# Designing a nanobody against ribonuclease VapC

The target is ribonuclease VapC from unclassified Betaproteobacteria.

Target sequence: MLVILDTNVLLSGLRAGGSPPAEIVDAWRKGRFRLVTSTEQIEEFRRAARYPQLASCFPRGAIGRVINGLRSAEVVLERLRRAGDAPDPGDDYLLAMALAAGADFLVTGDKPLLRVKQVGHARIITPRRFAAMLVR

Starting nanobody, numbered sequentially rather than by an antibody scheme: EVQLVESGGGLVQTGDSLRLSCAASGSTFGIEVMAWFRQAPGKQRELVARVTSGGRTFYADFAKVRFTISRDTAKQTVYLQMSSLRPEDTAVYYCAVVSGLRLYWGQGTQVTVSS

The predicted pose of the binder on its target:
């Protein structure tokens, strides 16, 4: 099962507690699904780490831990072709990742992306719904 | 596209209290962090406090005792209760939110603490 996690899911999932994002990241660490990322997603986090005011909005080291996790992901896509279907141009790389990898799920809380419902084979679903699927 | 509107700034005396508020509107789903920053004349903008969607808070050292951040998730509003104000707290206070690894800023509200 190939899964894409959006930016907020990755960041929220590194917090302690029983939140849906934390359950999803724990399931990934336990091998319950394969994570798909891209050089574009990794660079987004690297840019955030270099912006002091933005970095200060997260626990010390949190962005670095996400970058390290993404670099160890099972699938790291390079040179994505833009899909052009995203409601927000900033989200277009997530749709491109889903198409390029043949992802099964794109997990996001972003309502505009959720309204797309599907891209290629990938279902676009909430963290709560995806976490509920992983309980079994 | 998040719009932020701060209010509650003003001129006060040493020892006074102020409550700042900031309402977020527009594309507000997916806001993970709401924060207050401040910028004194000639200084860099610095974090005062932040709060996550789950309610977890963090404060800069100068703010830990005297300031309280809180969030009303239903209203997408963040507050900063400031007490025992000092002249060195004089600054423009900026509301900020984080969504999708982007930092959105308000226009700022002036707080001036006179001796």
């Amino acid at each position: 099962m190939l899964v894409i996690l959006d930016t907020n899911v990755l960041l929220s999932g590194l917090r302690a507690g029983g939140s849906p994002p934390a359950e999803i990241v724990d399931a990934w660490r336990k091998g319950r699904f394969r994570l798909v990322t891209s050089t574009e997603q990794i660079e987004e986090f690297r840019r955030a780490a270099r912006y002091p005011q933005l970095a200060s909005c997260f626990p010390r080291g949190a962005i670095g831990r996400v970058i390290n996790g993404l670099r160890s992901a099972e699938v790291v896509l390079e040179r994505l072709r833009r899909a052009g279907d995203a409601p927000d141009p900033g989200d277009d790389y997530l749709l491109a990742m889903a198409l390029a990898a043949g992802a099964d799920f794109l997990v996001t809380g972003d309502k505009p992306l959720l309204r797309v419902k599907q891209v290629g084979h990938a279902r676009i679903i909430t963290p709560r719904r995806f976490a509920a699927m992983l309980v079994r | 596209e998040v719009q932020l509107v701060e209010s509650g700034g003003g001129l006060v005396q040493t020892g006074d209290s102020l409550r700042l508020s900031c309402a977020a509107s527009g594309s507000t789903f997916g806001i993970e962090v709401m924060a207050w920053f401040r910028q004194a004349p000639g200084k860099q903008r610095e974090l005062v406090a932040r709060v996550t969607s789950g309610g977890r808070t963090f404060y800069a050292d100068f703010a830990k005792v005297r300031f309280t951040i809180s969030r009303d998730t239903a209203k997408q509003t963040v507050y900063l209760q400031m007490s025992s104000l000092r002249p060195e707290d004089t600054a423009v206070y900026y509301c900020a939110v984080v969504s999708g690894l982007r930092l959105y800023w308000g226009q700022g509200t002036q707080v001036t603490v006179s001796s």

All structures and binding effects described here are computed, and none has been measured.

## The binder's CDR1 loop

Is p.Phe29Ser bad news for binding? Yes, very bad news, by prediction. In the starting design, binder Phe29 rests against target Lys111 and Pro112. Serine probably offers too little nonpolar surface to replace that ring, and the mutant cannot be placed reliably. The starting design remains the template, the best design so far, on which each mutant is built.

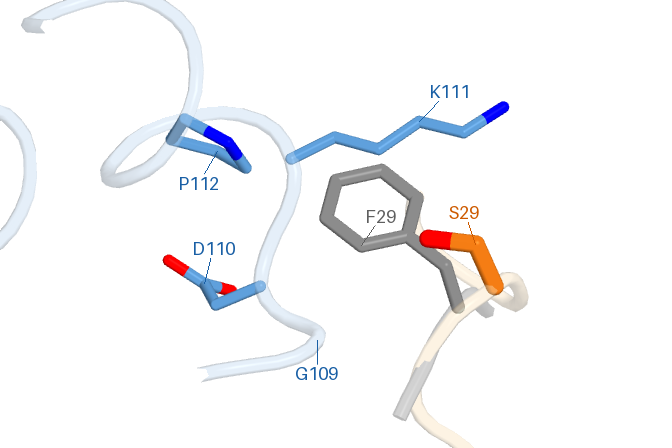
The p.Phe29Ser mutant laid onto the earlier pose near target Lys111 and Pro112, with the old side chain gray, the new one orange and target residues blue. Here and below, any dashes link polar atoms that lie close in one sampled model; the text goes by what most predictions agree on, which may be fewer bonds.

What happens when p.Phe29Ser comes with p.Glu32Asn and p.Phe58Gln? Predicted binding deteriorates sharply, leaving no dependable pose. In the template, binder Glu32 touches target Asn8, hydrogen-bonds to Ser12 and forms a salt bridge with Arg15, which neutral asparagine cannot do. The binder's own Phe58 has no lasting target contact. The serine swap alone could account for the loss.

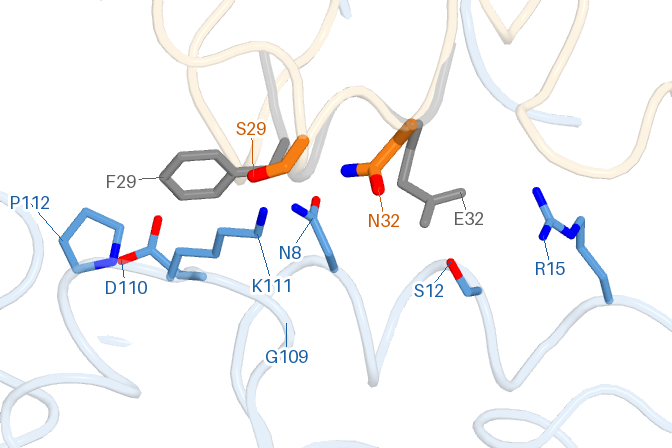
Swaps p.Glu32Asn and p.Phe29Ser laid onto the earlier pose, near target Asn8, Ser12, Arg15 and Pro112.

## CDR3 and the target's helices

Is a mutant with p.Val33Met, p.Gly100Ser and p.Leu101Ile a tighter or a looser binder than the template? Much looser, in the prediction. Binder Val33 only grazes target Cys57, while Gly100 hydrogen-bonds through its backbone to Asn8. Binder Leu101 fills a pocket lined by target Thr7, Leu11, Glu44, Phe45, Ala48 and Phe58. Isoleucine's different branching may fit poorly, but no clear pose emerges and no swap can be singled out.

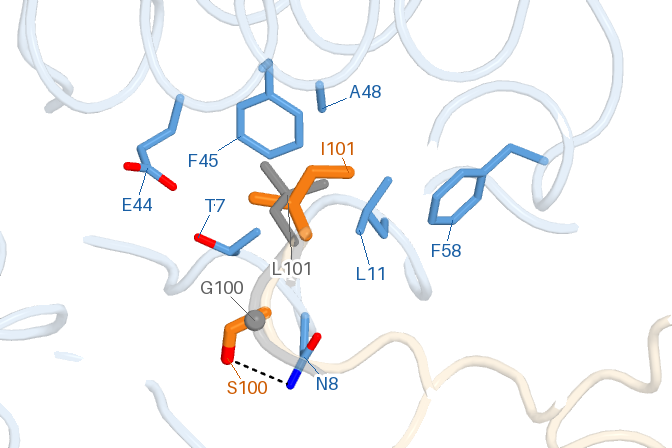
Swaps p.Leu101Ile and p.Gly100Ser, with target Thr7, Asn8, Leu11, Phe45 and Phe58.

Does p.Leu103Tyr spell trouble for the binder? Yes, the predicted loss is large. Binder Leu103, in CDR3, nestles against target Tyr51, Gln53 and Leu54. The mutant's position is uncertain, but tyrosine's long, rigid ring plausibly does not fit where leucine does.

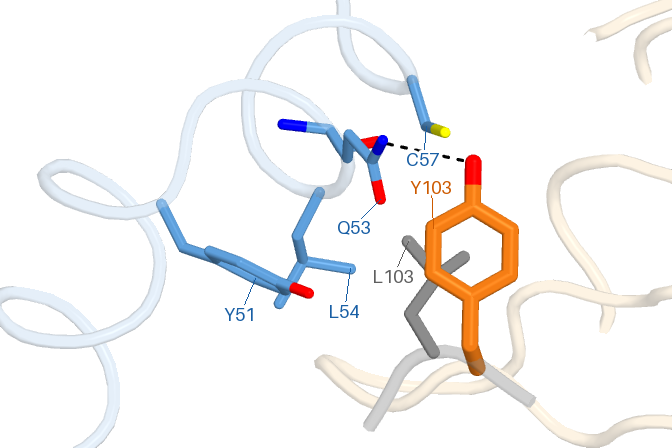
The p.Leu103Tyr swap, with target Tyr51, Gln53, Leu54 and Cys57.

What becomes of binding with p.Val33Glu, p.Ser99Gly and p.Gly100Lys? It is predicted to fall steeply. Binder Glu33 pairs with target Arg15, and Lys100 forms salt bridges with target Asp88, Asp91 and Asp110 in place of the glycine's backbone bond to Asn8. Binder position 99 loses its faint touch on Asn8, while Glu32 gains a hydrogen bond there. These attractive contacts do not explain the result, though burying charges can cost more than pairing them repays.

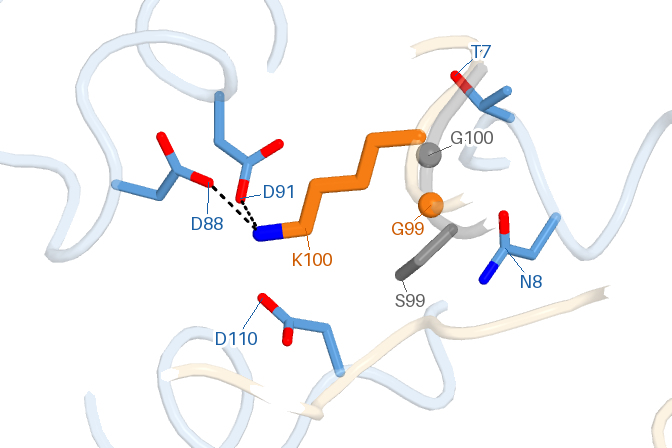
Swaps p.Gly100Lys and p.Ser99Gly, with target Asn8, Asp88, Asp91 and Asp110.

Do p.Phe29Tyr, p.Ala35Met and p.Gly100Asn together tighten or loosen the template's grip? They loosen it greatly in the model, which finds no settled pose. All three add bulk: binder position 29 borders target Lys111 and Pro112, position 35 brushes Cys57, and position 100 bonds to Asn8. Crowding is possible, but its source is unresolved.

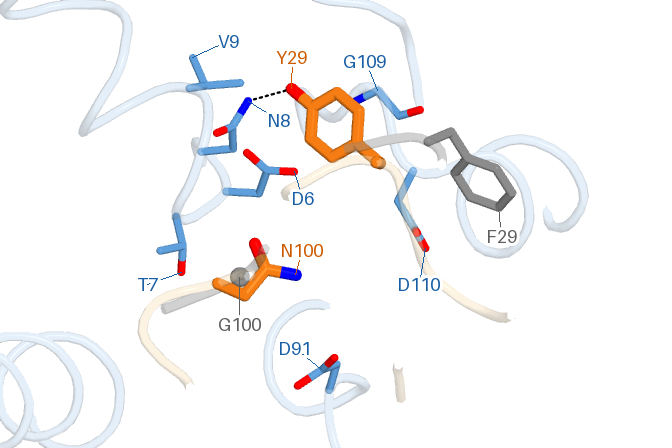
Swaps p.Phe29Tyr and p.Gly100Asn, with target Asn8, Asp91, Gly109 and Asp110.

May I ask whether p.Leu101Thr is bad news? Yes, predicted binding suffers badly, and the pose becomes unreliable. Threonine is shorter than leucine and brings a hydroxyl to the largely nonpolar pocket around target Leu11, Phe45 and Phe58. This lone swap suggests that the pocket needs leucine's reach and hydrophobic surface.

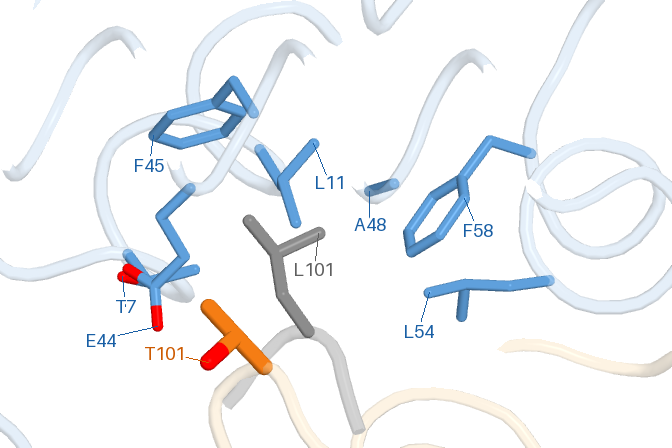
The p.Leu101Thr mutant laid onto the earlier pose, with target Thr7, Leu11, Phe45, Ala48 and Phe58.

## Across the three binding loops

What happens when the binder carries p.Gly54Asp, p.Arg56Glu and p.Ser99Gln? Binding probably improves. In CDR2, Asp54 forms a salt bridge with target Arg15 where glycine had no steady contact. Binder Arg56 skimmed target Ala16, whereas Glu56 lightly touches Arg15. Binder Gln99 gives up the serine's slight contact with Asn8. A more negative CDR2 likely suits the positive arginine, although no swap is tested alone. All three enter the template.

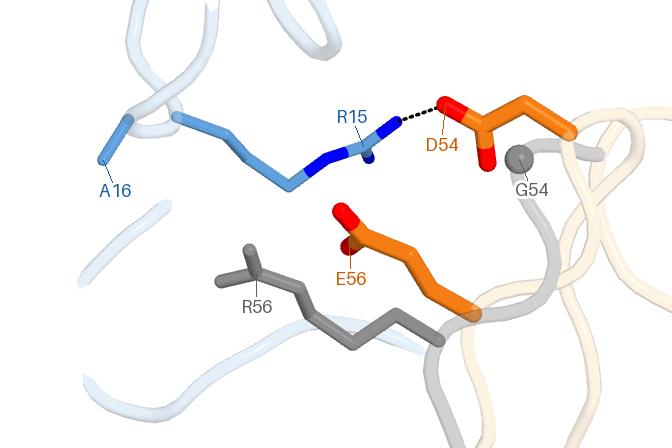
Swaps p.Arg56Glu and p.Gly54Asp, with target Arg15 and Ala16.

Against this new template, is a mutant with p.Gly30Asp, p.Leu101Ala and p.Leu103Thr tighter or looser? Far looser, by computation, with no trustworthy pose. Binder Gly30 lies just within reach of target Asn8. Shortening both CDR3 leucines presumably strips nonpolar contact from the Phe45 pocket and the Tyr51 and Leu54 patch of the target, though the aspartate may contribute too.

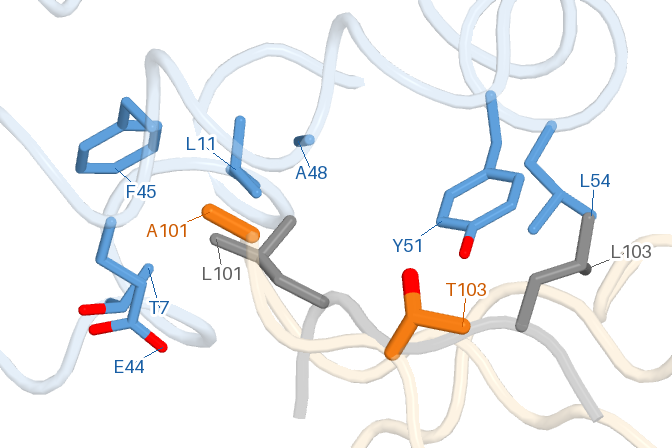
Swaps p.Leu101Ala and p.Leu103Thr, with target Leu11, Phe45, Tyr51 and Leu54.

Are p.Val33Pro, p.Ala35Gln and p.Thr52Ser bad news together? Yes, a large drop is predicted. In the template, binder Val33 now leans on target Cys57, Ala35 grazes it, and Thr52 grazes Arg15. Proline could distort the backbone and glutamine could crowd Cys57, but without a credible pose these remain guesses.

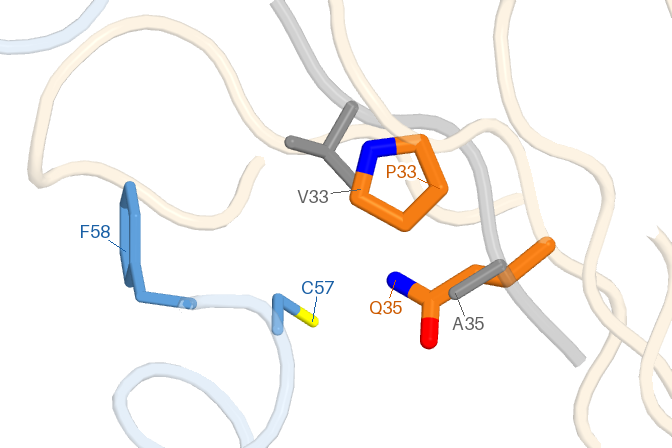
Swaps p.Val33Pro and p.Ala35Gln, with target Cys57 and Phe58.

How does binding respond to p.Phe29Ser, p.Val33Ile and p.Asp54Gly? It is expected to deteriorate severely, and the placement is again unclear. The binder loses the ring that now meets target Gly109, Asp110 and Lys111, enlarges the side chain against Cys57, and gives up the aspartate paired with Arg15. Since p.Phe29Ser is so costly alone, this says little about the other two swaps.

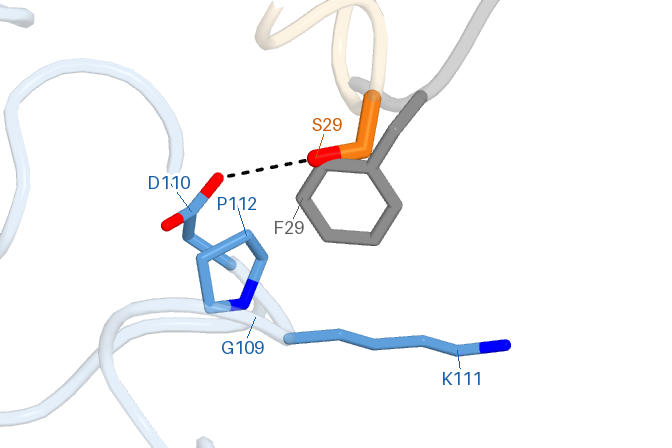
The p.Phe29Ser swap, with target Gly109, Asp110, Lys111 and Pro112.

## Around target Cys57 and Arg47

Relative to the template, is the p.Val33Ala mutant tighter or looser? Tighter, according to the prediction. Binder Val33 meets target Cys57, yet the smaller alanine meets both Cys57 and Phe58. Neighbouring Glu32 gains contact with target Thr7, Leu11 and Phe58 while losing its salt bridge to Arg15, and binder Phe29 leaves Gly109 and Lys111. Trimming the side chain seems to let CDR1 settle closer to the nonpolar surface. This mutant becomes the template.

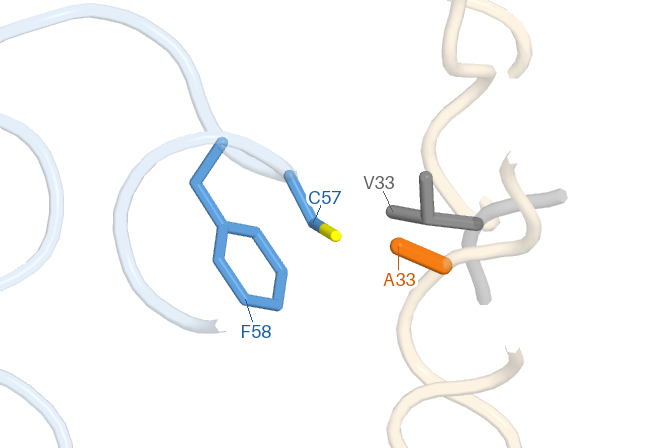
The p.Val33Ala swap, with target Cys57 and Phe58.

Would p.Arg102Tyr be unwelcome news? Yes, predicted binding weakens. Binder Arg102, in CDR3, lies against target Arg47 despite their like charges, and tyrosine keeps that contact without the repulsion. However, binder Ala33 and Arg50 lose target Phe58, and Glu32 loses Thr7, while Phe29 regains Gly109. These distant losses may outweigh the local relief.

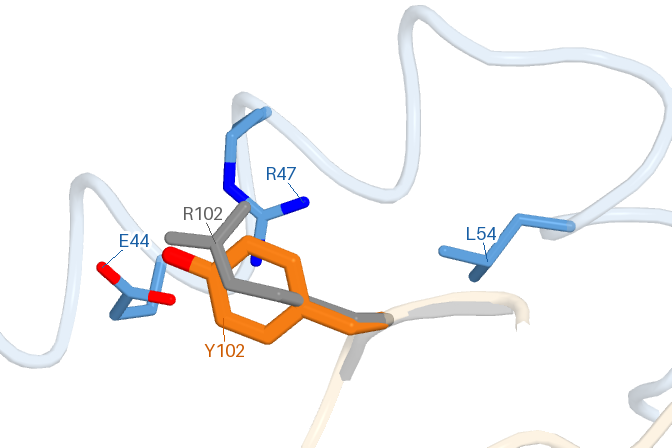
The p.Arg102Tyr swap, with target Glu44, Arg47 and Leu54.

What happens to binding with p.Ala35Val, p.Arg50His and p.Ser53Gly? It is predicted to worsen greatly. In CDR2, Arg50 hydrogen-bonds to the backbone of target Cys57 and Phe58 and lies along both and Pro59, whereas histidine keeps only contact with Cys57. Binder Gly53 loses the serine's hydrogen bond to target Asn8. Binder Val35 presses on Cys57 more than alanine does, but Ala33 loses that residue, and Glu32 loses Thr7 and Phe58. The missing hydrogen bonds are a plausible cause, though the swaps are not separated.

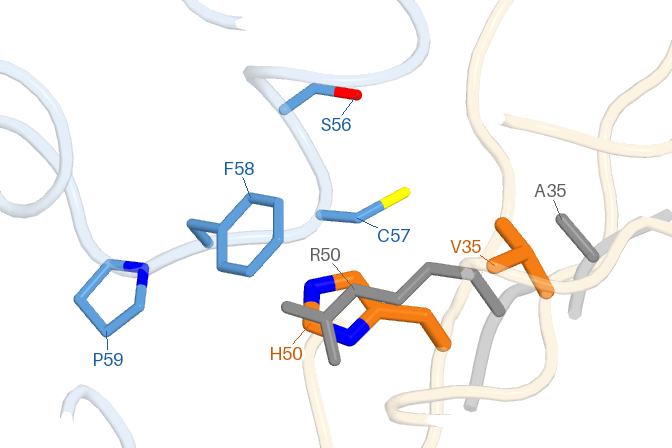
Swaps p.Arg50His and p.Ala35Val, with target Ser56, Cys57, Phe58 and Pro59.

Is a mutant with p.Phe29Trp, p.Arg102Glu and p.Leu103Val tighter or looser than the template? Looser, as modelled. Binder Trp29 meets target Asn8, Gly109 and Asp110 instead of Pro112. Binder Glu102 makes no steady contact, despite a charge that complements target Arg47, and Val103 keeps target Leu54 but loses Tyr51 and Gln53. Binder Glu32 regains its bonds to Ser12 and Arg15, while Ala33 loses Phe58. Reduced packing may outweigh the polar gains, and the template stays.

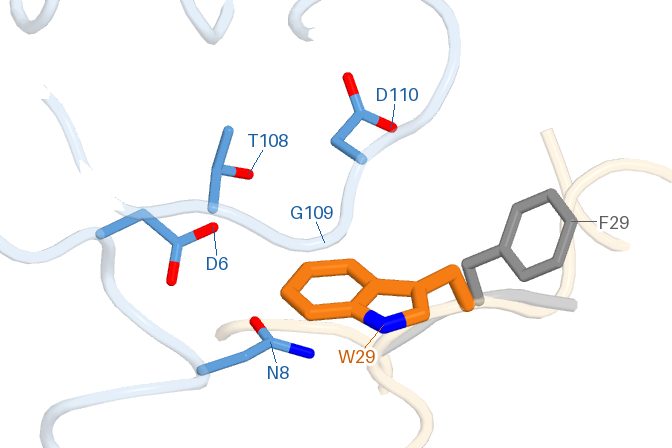
The p.Phe29Trp swap, with the old binder laid onto the new pose, near target Asn8, Gly109 and Asp110.

## What this target wants

The best design carries p.Val33Ala, p.Gly54Asp, p.Arg56Glu and p.Ser99Gln. It is predicted to bind better than the start, with moderate confidence in the modelled interface.

Final sequence: EVQLVESGGGLVQTGDSLRLSCAASGSTFGIEAMAWFRQAPGKQRELVARVTSDGETFYADFAKVRFTISRDTAKQTVYLQMSSLRPEDTAVYYCAVVQGLRLYWGQGTQVTVSS

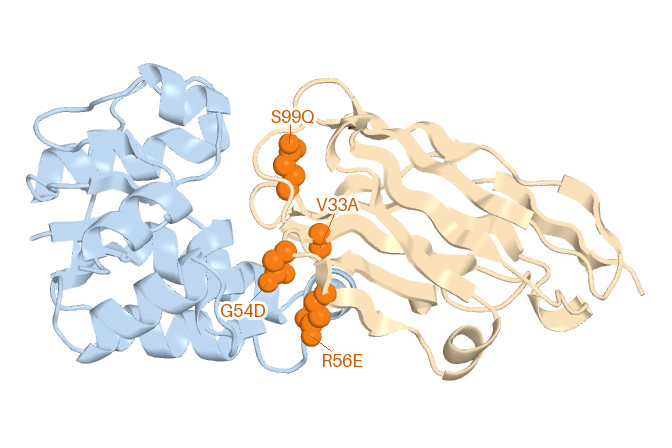
The whole final complex, with the target pale blue, the binder pale orange and side chains that differ from the start as orange spheres.

The predictions favor a binder with a hydrophobic core: Leu101 in the pocket at target Thr7, Phe45 and Ala48, and Leu103 against Tyr51, Gln53 and Leu54. Binder Val98 and framework residues Phe37, Leu47 and Trp105 add contact along the target's Gln53 to Phe58 stretch. In CDR1, they favor Phe29 near target Pro112 and a small alanine at 33 against Cys57 and Phe58.

Around this core, the favored design has binder Arg50 bonding to the target backbone, Ser53 bonding to Asn8, and acidic residues at 54 and 56, both ultimately paired with Arg15. Support for these choices comes from combined swaps, so it is less specific.

The predictions most clearly argue against serine at binder position 29, threonine at 101 and tyrosine at 102 or 103. They also discourage judging a swap by charge alone, since neither adding salt bridges from Lys100 nor removing the repulsion at Arg102 yields a mutant with better predicted binding.